# Mutating an antibody Fv against a Neobacillus thermonuclease family protein

The target is a thermonuclease family protein from Neobacillus.

Target sequence: MGIHAKTNDWRCDHRSIDAACVSSSTKPYTRKSSRSTDRCCAPQSRDVIQKNVDSNPSDQVPVSLVETIDGDTLKVKYNRKTEAVGYLLVDTPESKKPGMCVQPYAKEAYFRNKQLLEGGKVTIEFEKGRMRDSYGRLLAYVYVDGKSVQETLLQEGFARVAYIMYPPYKYLRLFKEEENQAKKRKVNVWSRPNYVIDRGFEGCEP

Starting Fv, with each chain numbered sequentially: VH: QVQLQQSGAELMKPGASVKISCKATGYTFTSYYMEWVKQRPGHGLEWIGEIKPSDGKTNYNEKFKGKATFTADTSSNTAYMQLSSLTSEDSAVYYCARFKRYSLTAVFYWGQGTSVTVSS VL: DIKMTQSPSSMYASLGERVTITCKASQDIGFKLSWFQQKPGKSPKTLIYRAFILKDGVPSRFSGSGSGQDYSLTISSLEYEDMGIYYCLQYNSRTLTFGSGTKLEIK

All structures and outcomes here are model predictions, and none was measured experimentally.

## VH S31D/L104P

This variant was less likely to bind than the starting design, by the model. VH S31, in CDR-H1, had no stable contact, while L104, in CDR-H3, nestled against the target's Y143, S148, E151, Y171 and F175. The variant could not be placed reliably. Proline shortens the side chain and constrains the backbone, making it the likelier culprit, though it was not tested alone.

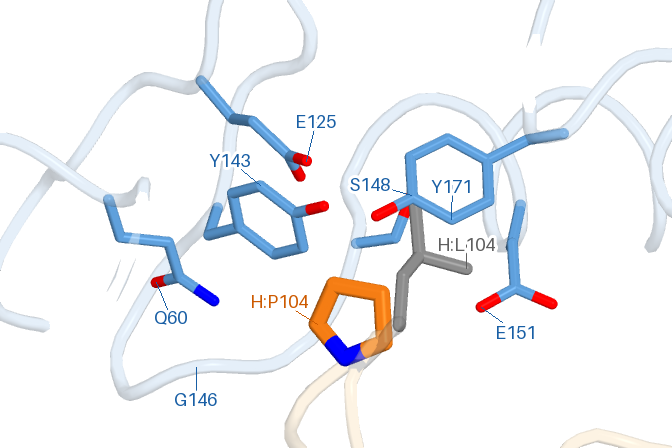
VH L104P overlaid on the earlier pose near target Y143, E151 and Y171, with the old side chain gray, the new one orange and target residues blue. Each close-up shows one of several predicted models, with close polar atoms joined by dashes; only those that persist from model to model count as bonds in the text.

## VH S103Y with VL R50Y

Predicted chances of binding fell sharply. VH S103 had hydrogen-bonded to the target's Q60. VL R50, in CDR-L2, had formed salt bridges with the target's E151 and E178 while resting on L174. No dependable pose emerged. Neutral tyrosine cannot replace those salt bridges, and it may also have been too bulky for the serine's place.

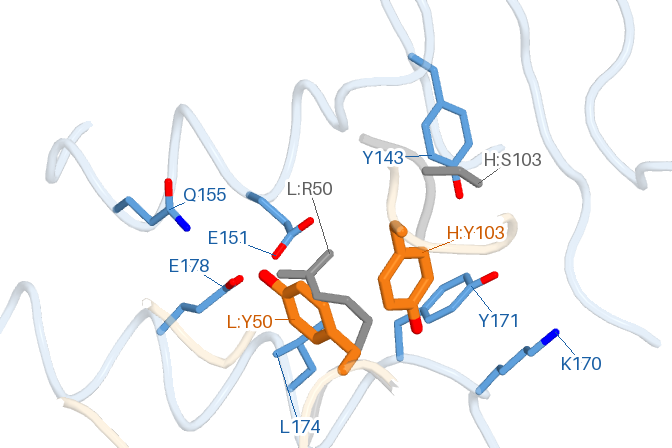
VH S103Y and VL R50Y overlaid on the earlier pose near target Y143, E151, L174 and E178.

## VL F52W

The model judged this single mutation far less likely to bind. VL F52, also in CDR-L2, had lain against the target's helical R173, L174 and E177. With tryptophan, the binding position became uncertain. Both residues are aromatic, so the larger ring may simply not have fitted.

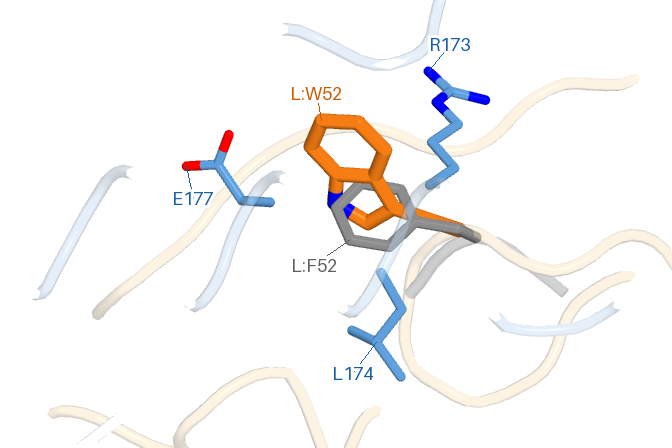
VL F52W beside target R173, L174 and E177.

## VH L104G with VL F31I

Binding became much less likely in the prediction. Glycine removed the leucine side chain from its partly aromatic site, and isoleucine replaced a CDR-L1 ring that had covered the target's L174, E177, E178 and Q181. The model settled on no clear arrangement, plausibly because both mutations gave up packing surface.

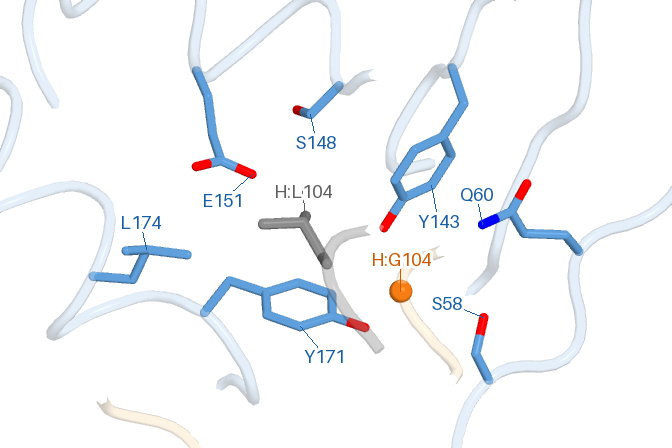
VH L104G near target Y143, S148, E151 and Y171.

## VH S103D with VL D28N

Here the modelled likelihood of binding dropped steeply. VH S103 had supplied the hydrogen bond to the target's Q60, whereas VL D28, in CDR-L1, had no lasting contact. The new pose was unreliable. Aspartate cannot donate a hydrogen bond as serine does, and its charge may have suited this acidic surface poorly, but the two mutations were not separated.

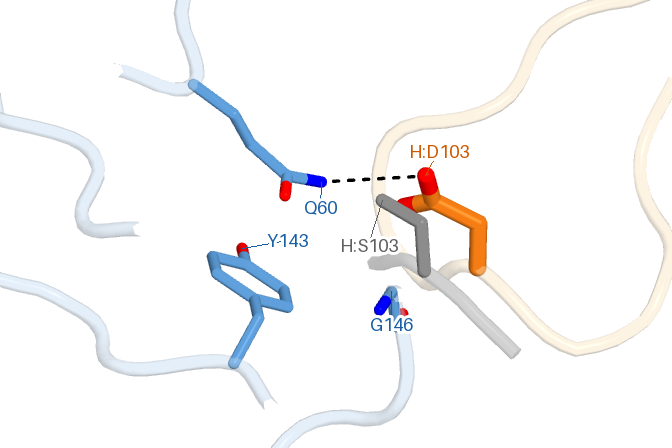
VH S103D near target Q60, Y143 and G146.

## VH T28I/L104W

By the model, this pair was far less likely to bind. VH T28, in CDR-H1, had no regular partner on the target, and the variant gave no trustworthy pose. Tryptophan may have overfilled the space around VH 104. With the proline and glycine variants, this suggested a site suited to leucine's size and shape, although each carried a second mutation.

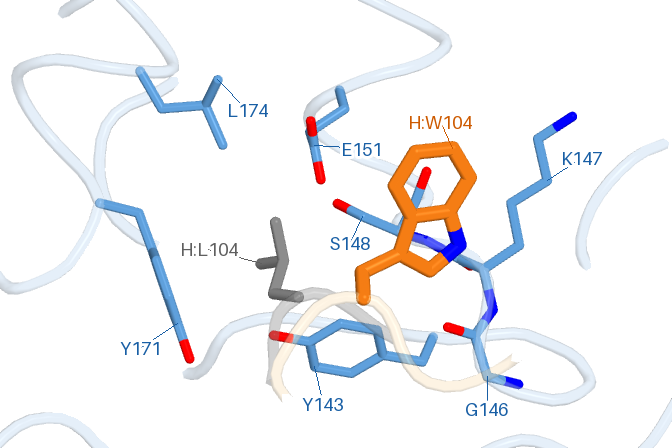
VH L104W near target Y143, S148, E151 and Y171.

## VH Y102F with VL K55T

The model rated this variant more likely to bind, and it became the running best. VH Y102, in CDR-H3, had leaned on the target's D145, G146 and K147. Phenylalanine, lacking the hydroxyl, only grazed G146 and K147. VL 55, in CDR-L2, held no stable contact before or after.

The pose shifted, however. VH T105 gained a hydrogen bond to the target's Q60 and packing against Y143, and VL I53 reached the target's K170. These contacts may explain the gain, which cannot be assigned to either mutation.

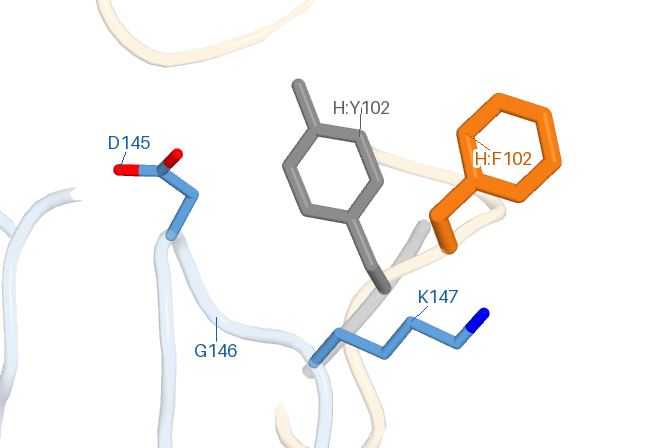
VH Y102F beside target D145, G146 and K147.

## VH A106S

Predicted binding was about as likely as before, so the running best stayed. The pose moved somewhat, but neither residue at this CDR-H3 position engaged the target consistently. The added hydroxyl apparently found no useful partner there.

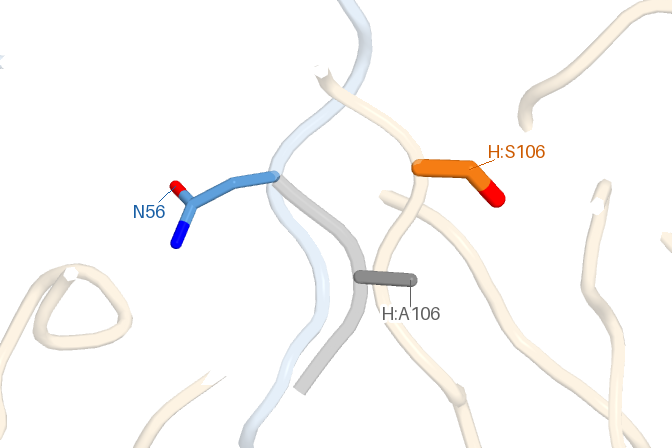
VH A106S with target N56.

## VH T28I with VL Y91H

Together these raised the predicted likelihood of binding, and both were carried forward. Neither VH 28 nor VL 91, in CDR-L3, touched the target steadily before or after. The pose shifted, but the contacts do not explain the improvement. Its return here did suggest that tryptophan had been the problem in VH T28I/L104W.

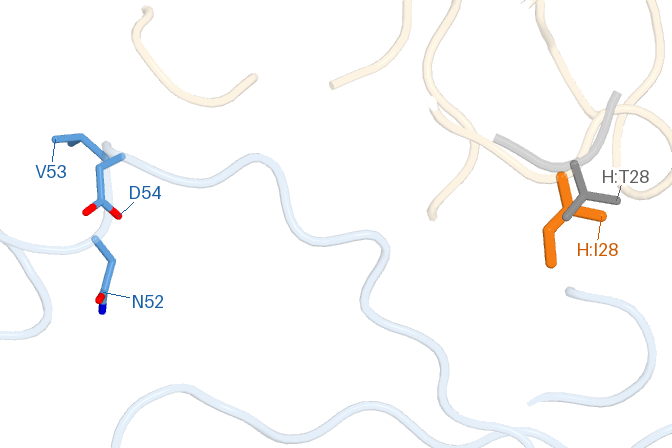
VH T28I with target N52, V53 and D54.

## VH T105N

This mutation made the Fv more likely to bind, by the model, giving a new running best. In CDR-H3, threonine had hydrogen-bonded to the target's Q60 and rested on Y143. Asparagine instead bonded to the target's D59, and the Fv adopted a different pose. An amide can donate a hydrogen bond to aspartate and reaches farther than threonine's hydroxyl, which may have favored the new arrangement.

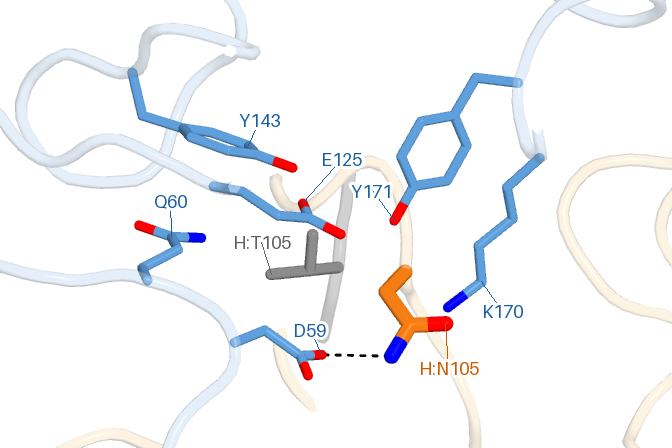
VH T105N near target D59, Q60 and Y143.

## VH S31N/D55N

The prediction hardly changed, and the pair was not kept. VH 31, in CDR-H1, and VH 55, in CDR-H2, lacked persistent target contacts both before and after. That probably explains why adding amides and removing a negative charge mattered so little.

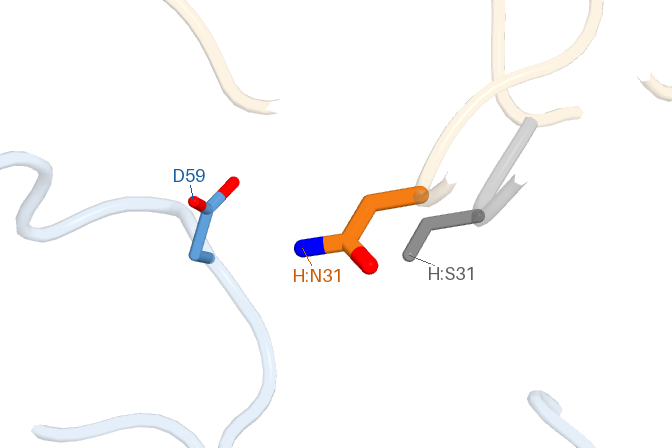
VH S31N with target D59.

## VH I28N

The model found this variant about as likely to bind as the running best, which kept its isoleucine. In the current pose, VH I28 sat against the target's P57, and asparagine lost that contact. Isoleucine is a natural nonpolar partner for a proline ring, but this interaction seemed dispensable.

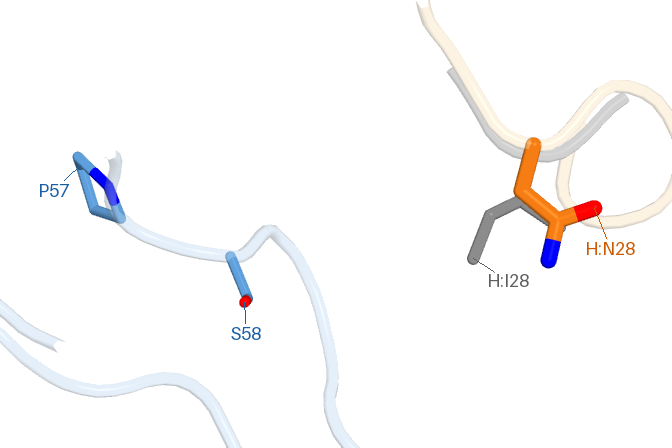
VH I28N near target P57 and S58.

## VL F31R/R50H

These mutations left the Fv far less likely to bind, according to the model, and changed its pose. At VL 31, phenylalanine's broad packing gave way to an arginine that formed a salt bridge with the target's E177 but sat near its positively charged R173. At VL 50, the shorter, mostly neutral histidine still touched the target's L174 but lost the bridges to E151 and E178. The new ion pair apparently could not offset the combined losses and repulsion.

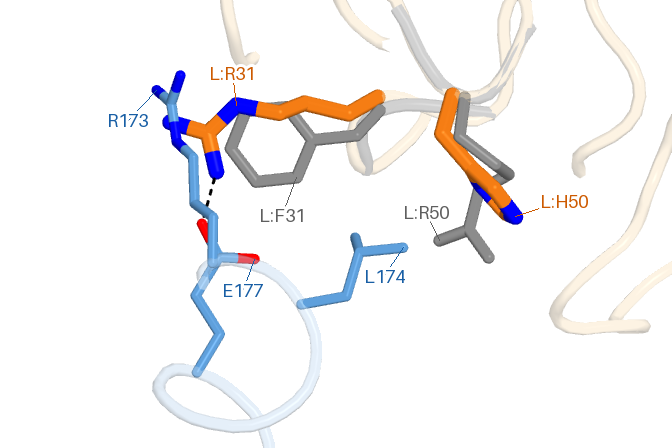
VL F31R/R50H near target R173, L174 and E177, with the old binder overlaid on the new pose.

## VL R50M/F52R

The computed chance of binding fell a long way. VL R50 had paired with the target's E151 and E178, and F52 had packed along R173, L174 and E177. The variant had no convincing pose. Methionine kept a long side chain but removed the charge, while arginine replaced a ring with a positive charge beside the target's R173. Either could have been costly.

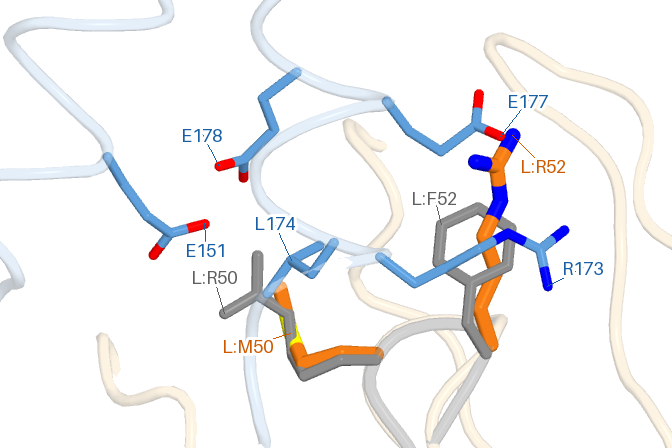
VL R50M/F52R overlaid on the earlier pose near target E151, R173, L174, E177 and E178.

## VH K100R/N105P

This CDR-H3 variant was less likely to bind, by the model, and was set aside. VH K100 had brushed the target's Q60, and arginine added only faint contact with D145 and G146. Proline at VH 105 traded the hydrogen bond to the target's D59 for packing on P57.

As the pose shifted, VH L104 lost two interactions it had acquired by then: packing on the target's Y141 and a backbone hydrogen bond to Y143. Proline may have distorted the loop, though arginine's share is unknown.

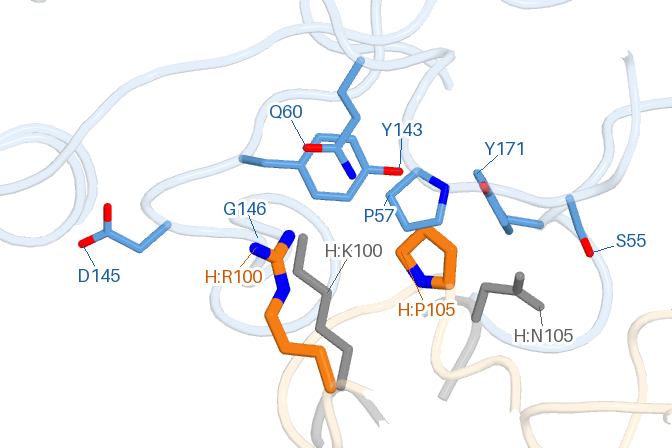
VH K100R/N105P near target P57, Q60, Y143, D145 and G146.

## What this target wants from a binder

The best design carried VH T28I/Y102F/T105N and VL K55T/Y91H. The model rated it far more likely to bind than the start and was confident in its interface.

Final Fv: VH: QVQLQQSGAELMKPGASVKISCKATGYIFTSYYMEWVKQRPGHGLEWIGEIKPSDGKTNYNEKFKGKATFTADTSSNTAYMQLSSLTSEDSAVYYCARFKRFSLNAVFYWGQGTSVTVSS VL: DIKMTQSPSSMYASLGERVTITCKASQDIGFKLSWFQQKPGKSPKTLIYRAFILTDGVPSRFSGSGSGQDYSLTISSLEYEDMGIYYCLQHNSRTLTFGSGTKLEIK

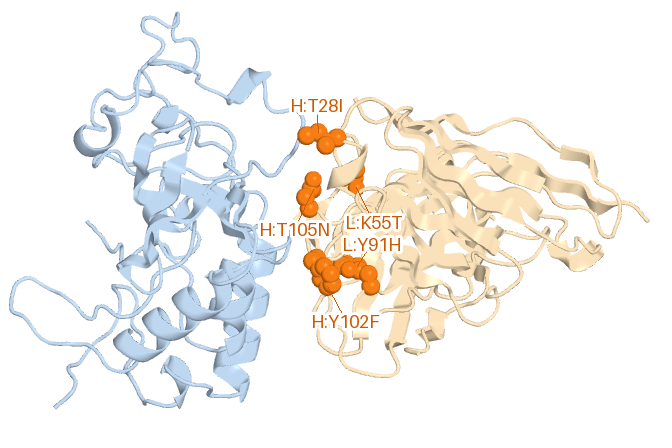
The final complex, with the target pale blue, the binder pale orange and side chains that differ from the start as orange spheres.

In CDR-H3, the predictions favor leucine at VH 104, packed among the target's Y141, Y143, S148, E151, Y171 and F175, with its backbone bonded to Y143. They favor asparagine at VH 105 as a hydrogen-bond partner for the target's D59. VH F102 adds a ring against the target's K147, while VH I28's contact with P57 appears optional.

In VL, they favor phenylalanines at 31 and 52 against the target's helical surface around L174 and E177, and arginine at 50 to pair with E151 and E178. VL I53 adds nonpolar packing on the target's Y171.

The predictions argue against enlarging VL F52 to tryptophan. From paired mutations only, they also discourage removing the charge at VL 50, placing arginine near the target's R173, resizing VH L104, replacing the small, neutral VH S103 with tyrosine or aspartate, and putting proline at VH 104 or 105. Every predicted gain left VH L104 and VL F31, R50 and F52 intact.